Designing a minibinder against a fungal osmotin thaumatin-like protein

A tyrosine on a surface loop was the landmark of this site, with side chains from all over the starting binder gathered around it. The target was an osmotin thaumatin-like protein from Basidiomycota, and the binder was an 83-residue helical minibinder. No experiment stood behind the structures or outcomes below; all were predictions.

Target sequence: MSSALSVAMGYTLHFKNNCPFTVWPAVGKAPNGQPDPSVAYGTTLGSGQESWFNVDDGQIGIRSWGRTGCDGNGANCATGACNGGLVCNDGGITSGVLLGEYGYQSYGNVISWDLSRVDASINIDTSINNGGNVKTCRQSNCPSDQAFDQPNDYQAITTSPVGSTFDITFCP

Starting binder: DLKKLLEDILETFEKLVDSGSAKFPPKAQKRFKKLMKEAIKYAEEGKDKEAEKLLIQAEHHLTMDDGFDEKSAKEIFKAYKKQ

Predicted starting complex, target first:
């Protein structure tokens, strides 16, 4: 028997860089006037590397994305740059990129999520997989049921259980 | 009871917007109202799964725009937890 029971609420973002180039994953909250450092995350992933970030219970408006062409401090990226350098401090993006978007839904106690490229380019082919529930958006093929292209592409939204893991693969 | 929940959420949204307590872009307001009214219609028809899908879409989309009002979004959905 386990010596302790831990109820992990929220969800985990698991980043895997399957590209032949370095990616700088980032996590932040959609801009809402003030930075939220409690959800700020960024790291450097060389080809084949992985990282994990836990999102606390009840968080809404969460974005994940990949950055390319950043300098040694994680700043001045060619795509996906944000304020704060390596760790994005307000979720702001200086250029439009493909986003994962996540939010806790108290009805049903689930995490709603999508990929989105509204007013953006697909800077890195990306998939998000949670327990076999998969969305994939590639520069070569990204239909509106896989990622928002327009604000009303509601078929791009899906759900996954709280406490689960989102496997975010760059170059899937 | 799903219909009542949906009606309570929409009523709360409209009260917060009308009072100026909630600050959502006009297009986001229109989108939210449309999705919620459609969800209520499905709930009236006994199509609870379709109504639930629309509720999830409405709530999710409300929080994904730049400049979303996080406090208001949390308040709109807080009331039905009082069960």
């Amino acid at each position: 028997m386990s010596s302790a029971l831990s109820v992990a609420m929220g969800y985990t973002l698991h980043f895997k860089n399957n590209c032949p180039f370095t990616v700088w994953p980032a996590v932040g909250k959609a801009p809402n006037g003030q930075p939220d450092p409690s959800v700020a995350y960024g790291t450097t992933l060389g080809s084949g590397q992985e990282s994990w970030f836990n999102v606390d219970d009840g968080q809404i408006g969460i974005r994940s994305w990949g950055r390319t062409g950043c300098d040694g401090n994680g700043a001045n990226c060619a795509t996906g740059a944000c304020n704060g350098g390596l760790v994005c401090n307000d979720g702001g993006i200086t250029s439009g990129v493909l986003l994962g978007e996540y939010g806790y839904q108290s009805y049903g106690n689930v995490i709603s999520w999508d990929l989105s490229r509204v007013d953006a380019s697909i800077n890195i082919d990306t998939s998000i997989n949670n327990g076999g529930n998969v969305k994939t958006c590639r520069q070569s093929n990204c239909p509106s049921d896989q990622a928002f292209d327009q604000p009303n592409d509601y078929q791009a939204i899906t759900t996954s259980p709280v406490g689960s893991t989102f496997d975010i693969t760059f170059c899937p | 009871d799903l219909k009542k929940l949906l009606e309570d959420i929409l009523e709360t949204f409209e009260k917060l917007v009308d009072s100026g307590s909630a600050k959502f872009p006009p297009k986001a307001q229109k989108r939210f109202k449309k999705l919620m009214k459609e969800a209520i219609k499905y709930a009236e028809e006994g199509k609870d799964k379709e109504a639930e899908k629309l509720l999830i879409q409405a709530e999710h989309h409300l929080t994904m725009d730049d400049g979303f009002d996080e406090k208001s979004a949390k308040e709109i959905f807080k009331a039905y937890k009082k069960q």

That tyrosine was the target's Tyr107. Nearby, the binder's third helix lay across the target's strands and reached its Tyr154. Each mutant was built on the best design so far, called the parent sequence, and compared with it.

Mutant 1. When R31M and M64V were modeled, the complex was destabilized. Binder position 31 touched the target's Tyr154 as either arginine or methionine. Binder Met64 had reached target Gly61, Glu101 and Tyr102, whereas valine reached only Tyr102. The short, branched side chain probably filled this spot poorly, although neither change was tested alone.

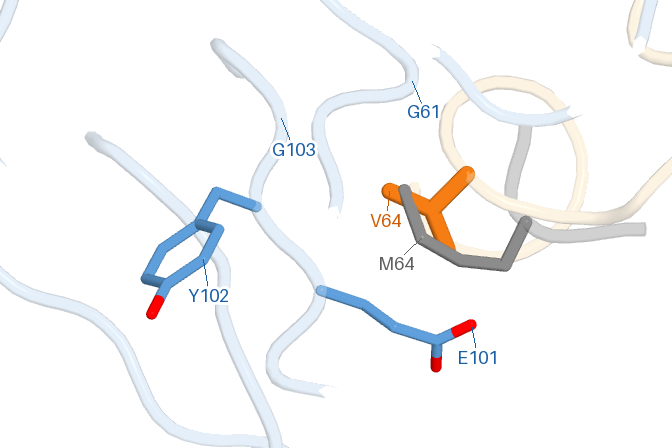
M64V near target Gly61, Glu101 and Tyr102, with the old side chain gray, the new one orange and the target's residues blue. Each close-up shows one of several predicted models, with close polar atoms joined by dashes; only those that persist from model to model count as bonds in the text.

Mutant 2. With H60F and D66G, the binder was predicted to bind less tightly. At binder position 60, phenylalanine gave up histidine's hydrogen bonds to target Ser112 and Asp114 but still lay against that surface. Glycine at binder position 66 removed the salt bridge to target Arg63. Either loss could have been responsible.

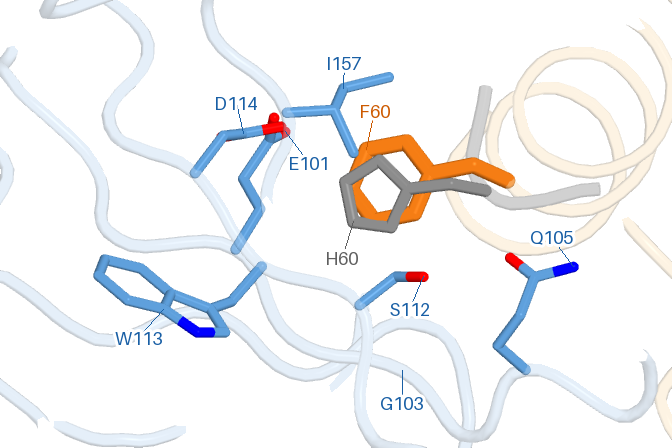
H60F among target Glu101, Ser112, Trp113, Asp114 and Ile157.

Mutant 3. The computed consequence of Q57R was essentially preserved binding. The binder's arginine rested against target Tyr154 and Ile157, as glutamine had, and its charge found no partner. The change was not kept.

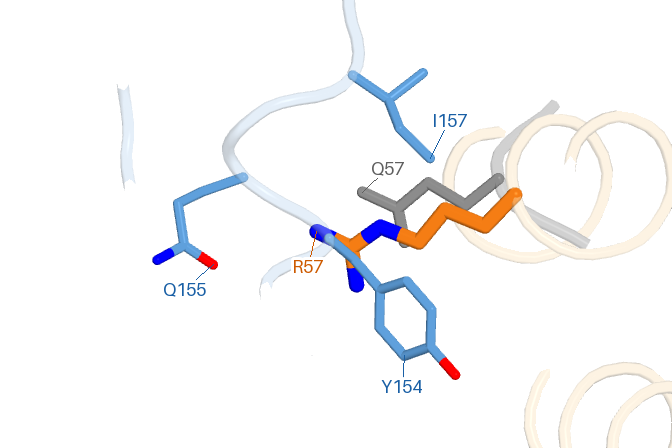
Q57R beside target Tyr154, Gln155 and Ile157.

Mutant 4. With L55H, E59Q, H61E and E70A in place, the modeled binder greatly underperformed the parent sequence. Binder Ala70 could not keep glutamate's salt bridge to target Lys29 or its hydrogen bond to Asn32. Binder Glu61 lost histidine's contact with target Phe148, and the unchanged binder His60 let go of target Ser112 and Trp113. New hydrogen bonds from binder Gln59 and Glu61 evidently did not compensate.

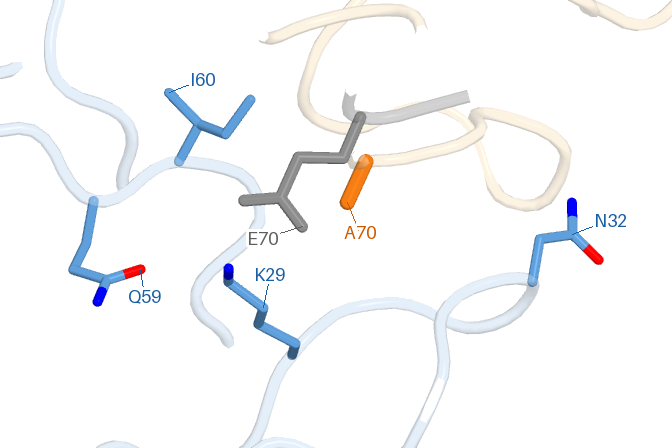
E70A near target Lys29, Asn32 and Ile60.

Mutant 5. T63F and E70K made what was likely a far poorer binder than the parent sequence. Binder Lys70 traded the salt bridge with target Lys29 for one with Asp36, while the larger binder Phe63 added contact with target Gln105. The binder's loop, however, lost the backbone hydrogen bond from its Gly67 to target Pro31, suggesting that the new contacts disturbed the surrounding fit.

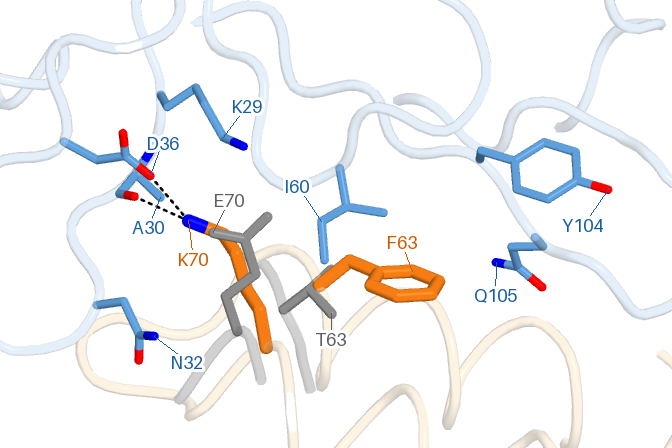
E70K and T63F with target Lys29, Asp36, Ile60 and Gln105.

Mutant 6. In the L35F, E52Q, D66E and E70K mutant, the predicted association was weaker than in the parent sequence. Binder Glu66 preserved the salt bridge to target Arg63, but this time binder Lys70 formed none. Binder Gln52 also lost glutamate's hydrogen bond to target Tyr107. These missing polar links offered a plausible explanation.

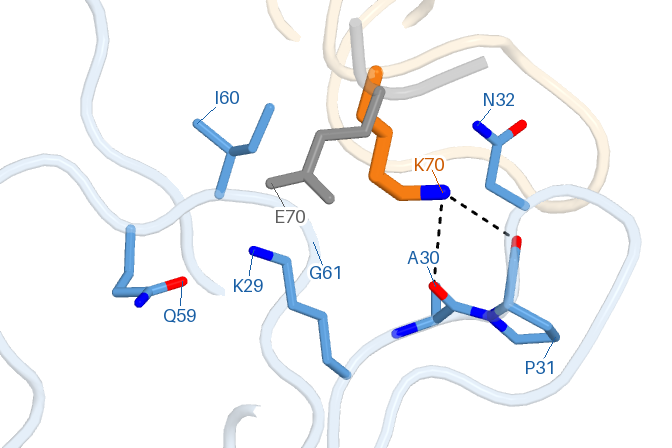
E70K near target Lys29, Asn32 and Ile60.

Mutant 7. When L35F was modeled alone, the complex was destabilized. Leucine and phenylalanine both leaned on the target's Tyr154, so the contacts did not explain the result. Offering an aromatic ring to an aromatic partner was no guarantee of improvement.

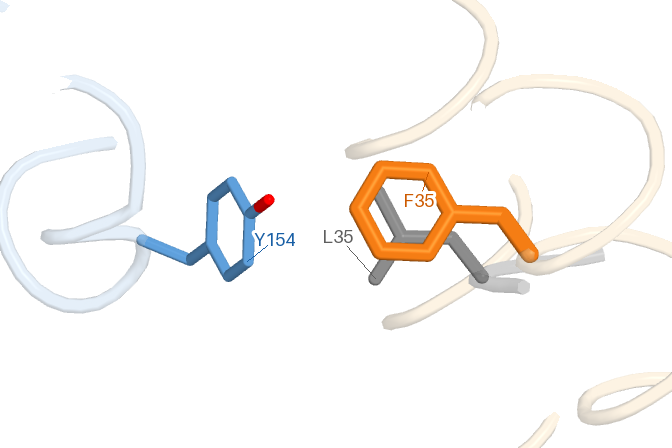
L35F beside target Tyr154.

Mutant 8. With H60F, H61R, F68K and F77Q, the binder was predicted to bind more tightly, and it became the parent sequence. Binder Phe77 had only grazed target Ser106, whereas glutamine hydrogen-bonded to the backbone of target Tyr104 and used its own backbone to bond with Ser106. Binder Glu59 also gained a hydrogen bond to that serine. Elsewhere contacts thinned: binder Phe60 kept target Asp114 and Ile157, binder Arg61 held target Pro151, and binder Lys68 largely gave up phenylalanine's hold around target Ala30. The new polar network may have outweighed these losses, but no single change could be credited.

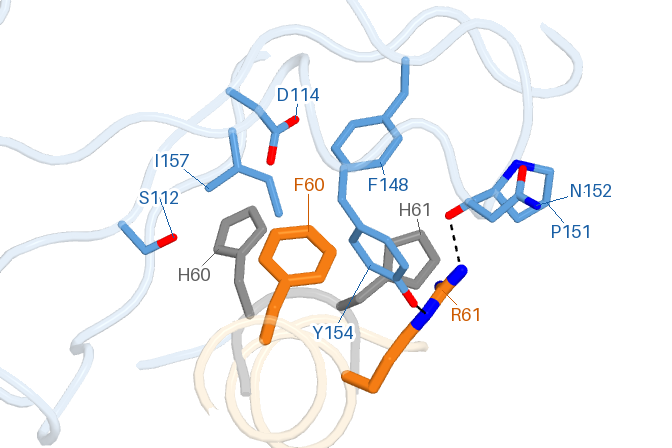
H60F and H61R near target Asp114, Phe148, Pro151 and Ile157.

Mutant 9. The computed consequence of E59S, F60Q, R61Y and E70R was greatly weakened binding. The mutant could not be placed reliably on the target, so its contacts were unknown. It had replaced, all at once, the binder residues holding target Ser106, Ile157, Pro151 and Lys29.

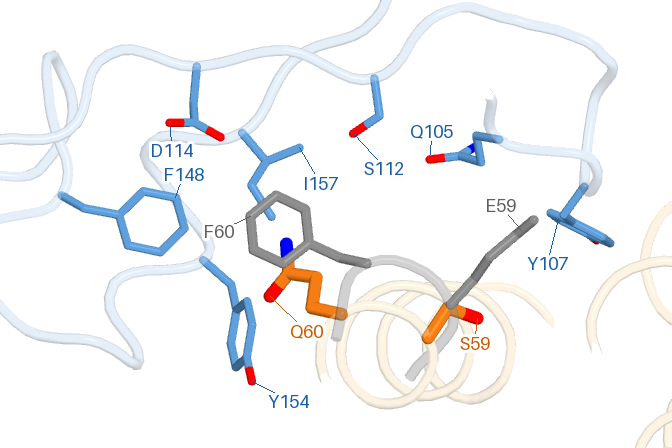
F60Q and E59S near target Gln105, Tyr107, Asp114 and Ile157, with the mutant laid onto the earlier design's pose.

Mutant 10. With K53H in place, the modeled binder roughly matched the parent sequence, which was retained. The binder's lysine had made no lasting contact, and histidine only brushed target Tyr154, Gln155 and Ile157. This position appeared peripheral.

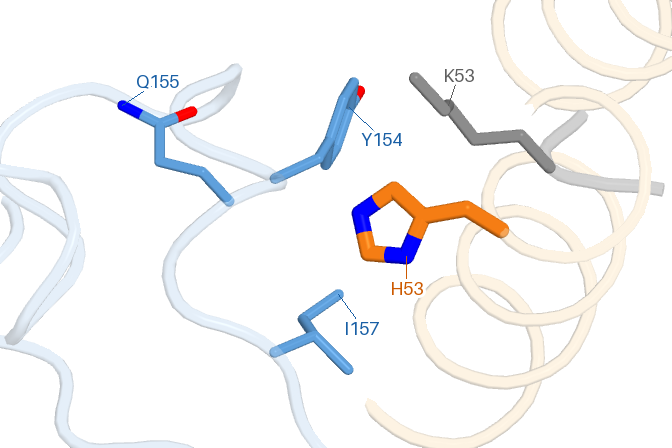
K53H near target Tyr154, Gln155 and Ile157.

Mutant 11. T63W gave what was likely a much poorer binder than the parent sequence. Tryptophan touched target Ile60, as threonine had, but binder Ile56 and Glu59 lost contacts with the target's Ser106–Tyr107 loop. The bulky ring probably shifted the helix, an inference consistent with the phenylalanine tried here in mutant 5.

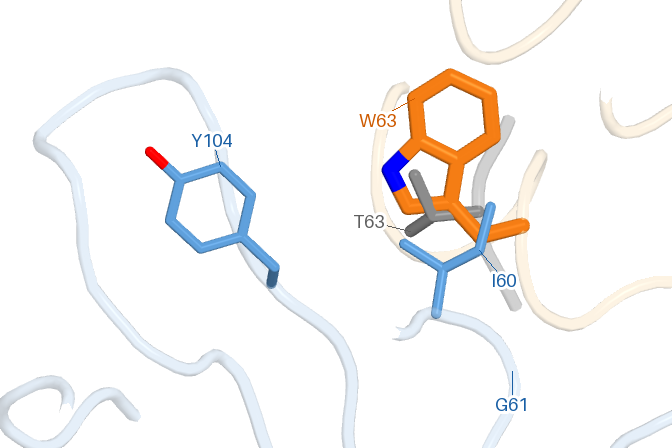
T63W beside target Ile60, Gly61 and Tyr104.

Mutant 12. In the L55H, E59D, K74N and Q77M mutant, the predicted association was far weaker than in the parent sequence. Binder Asp59 kept its charge but, being shorter, apparently could not reach glutamate's hydrogen-bond partners. Binder Asn74 lost the bond to the backbone of target Gly58. The whole binder shifted, and its Met77 lay by target Asp90 and Ile93, away from glutamine's former partners.

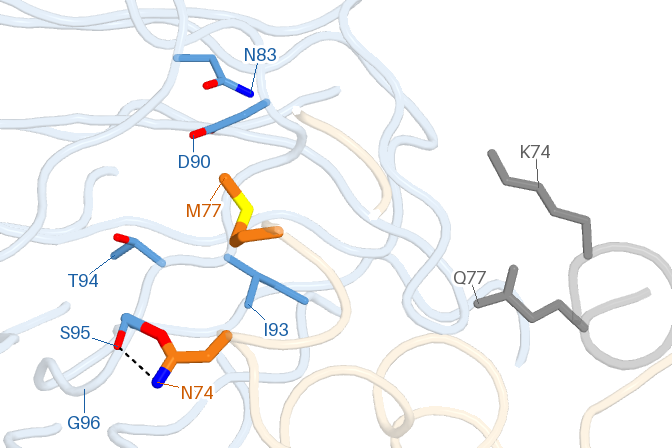
Q77M and K74N with target Asp90 and Ile93, the old binder laid onto the new pose.

Mutant 13. When L2Y, R61T, K68R and Q77M were modeled, the complex was strongly destabilized. Binder Arg68 gained a salt bridge to target Asp36, although it sat near the like-charged Lys29. Binder Tyr2 and Thr61 made no lasting contact, and binder Met77 lost glutamine's hydrogen bonds. The gain at the loop seemed too small to offset the losses.

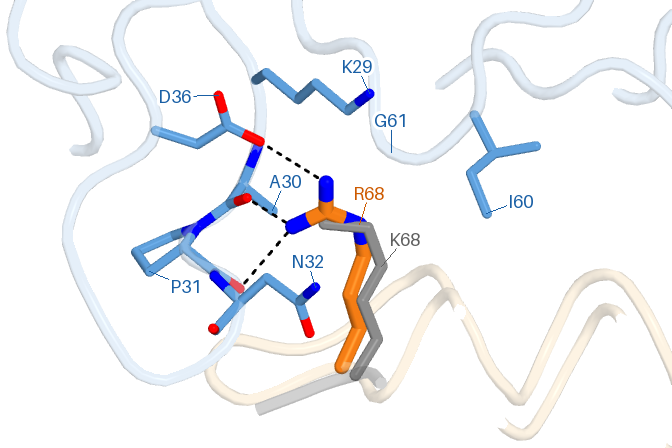
K68R among target Lys29, Ala30, Pro31, Asn32 and Asp36.

Mutant 14. With E59H, the binder was predicted to bind less tightly. The binder's glutamate had hydrogen-bonded to target Ser106 and to the backbone of Ser106 and Tyr107, while histidine merely skimmed target Tyr104 and Gln105. This single change suggested that the loop suited a long, flexible hydrogen-bond acceptor.

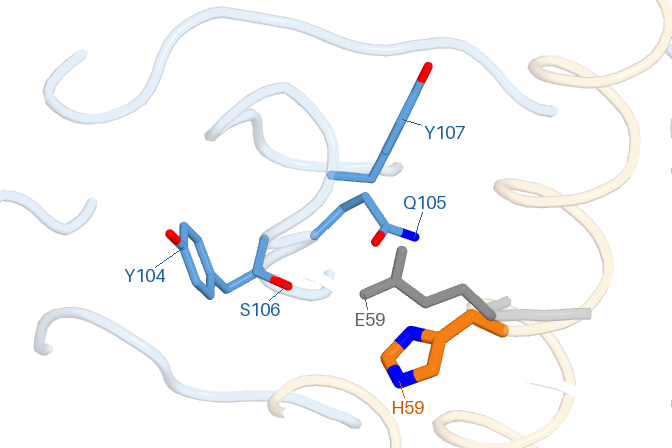
E59H beside target Tyr104, Gln105, Ser106 and Tyr107.

Mutant 15. The computed consequence of L5Y and M64L was strengthened binding, and both were carried forward. Binder Tyr5 met target Tyr107 with a broader face than leucine had offered. Binder Leu64 lost target Tyr102 but kept Gly61 and Glu101, which valine had failed to reach. With no new partners gained, a closer fit at either position was only a guess.

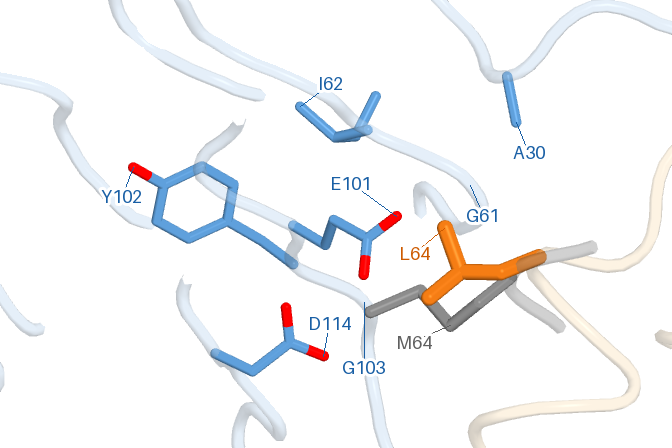
M64L near target Gly61, Glu101 and Tyr102.

Mutant 16. With F60D in place, the modeled binder fell far short of the parent sequence. In that parent, binder Phe60 covered target Glu101, Tyr102, Ser112, Trp113 and Ile157. Aspartate hydrogen-bonded to Ser112 but otherwise kept only Ile157. It probably suffered both from lost nonpolar contact and from bringing negative charge near the target's Glu101 and Asp114.

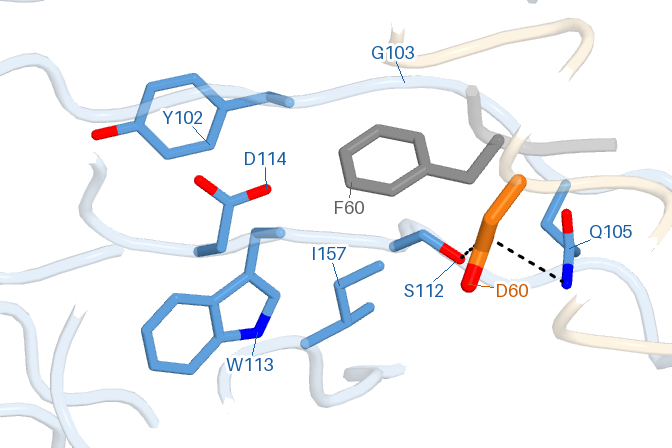
F60D among target Tyr102, Ser112, Trp113, Asp114 and Ile157.

Mutant 17. Q57A produced what was likely a better binder than the parent sequence, and it was kept. Alanine still touched target Tyr154 but no longer Ile157, while binder Phe60 gained contact with target Gly103. Since arginine had been no better than glutamine, removing a long side chain may have let the helix settle closer. Alanine's preference for helices may also have helped.

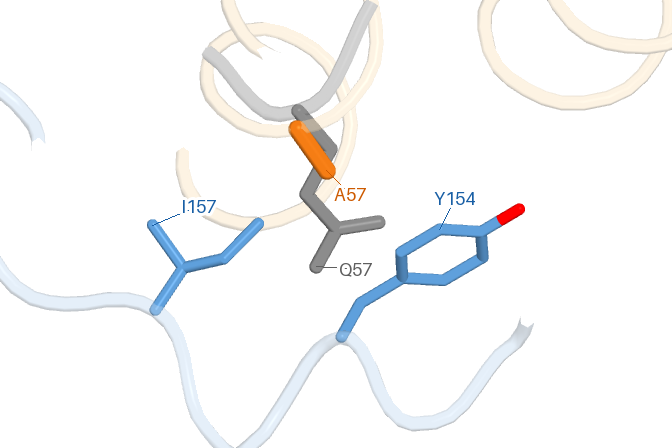
Q57A beside target Tyr154 and Ile157.

Mutant 18. In the R31D, L35I, L64F and E70R mutant, the predicted association was far weaker than in the parent sequence. Binder Phe64 touched more of the target than leucine had, but the binder moved. Its Arg70 paired with target Asp119 instead of Lys29, and its Glu59 lost its hydrogen bonds to target Ser106. The added contacts seemed a poor exchange for the original placement.

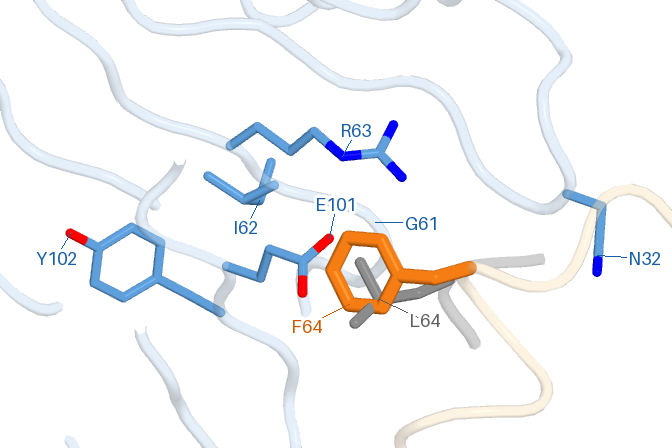
L64F among target Gly61, Ile62, Arg63, Glu101 and Tyr102.

The best design was mutant 17, which carried L5Y, Q57A, H60F, H61R, M64L, F68K and F77Q. It was predicted to bind far better than the starting binder, and its interface was modeled with confidence.

Final binder: DLKKYLEDILETFEKLVDSGSAKFPPKAQKRFKKLMKEAIKYAEEGKDKEAEKLLIAAEFRLTLDDGKDEKSAKEIQKAYKKQ

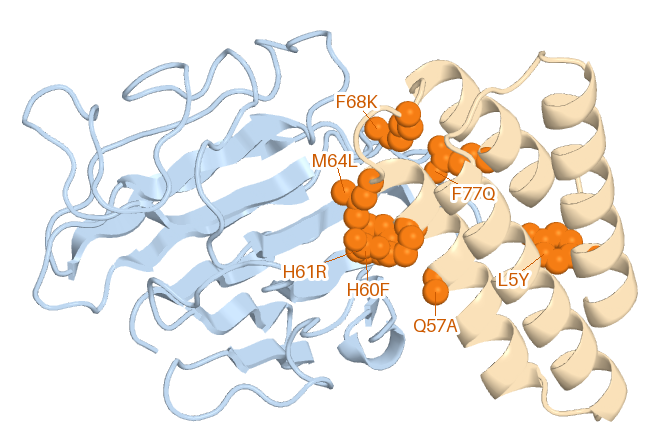
The final complex, with the target pale blue, the binder pale orange and the side chains that differ from the start as orange spheres.

Taken together, the predictions favored a binder that enclosed the target's Tyr107 with its own Tyr5, Glu52, Leu55 and Ile56, and held the adjoining backbone with hydrogen bonds from its Glu59 and Gln77. Over the target's strands they favored an aromatic ring at binder position 60 and a mid-sized nonpolar residue at 64. Against target Tyr154, alanine was preferred at binder position 57, and leucine over phenylalanine at 35.

The favored design also matched the target's charges: binder Arg61 paired with target Glu101 and Asp114, binder Asp66 with target Arg63, and binder Glu70 with target Lys29, although none of these pairs was tested alone. Single changes argued most clearly against tryptophan at binder position 63, aspartate at 60 and histidine at 59. Combined changes also cautioned against replacing the binder's Glu70 or Gln77, and against extra contacts gained by shifting the binder from its place.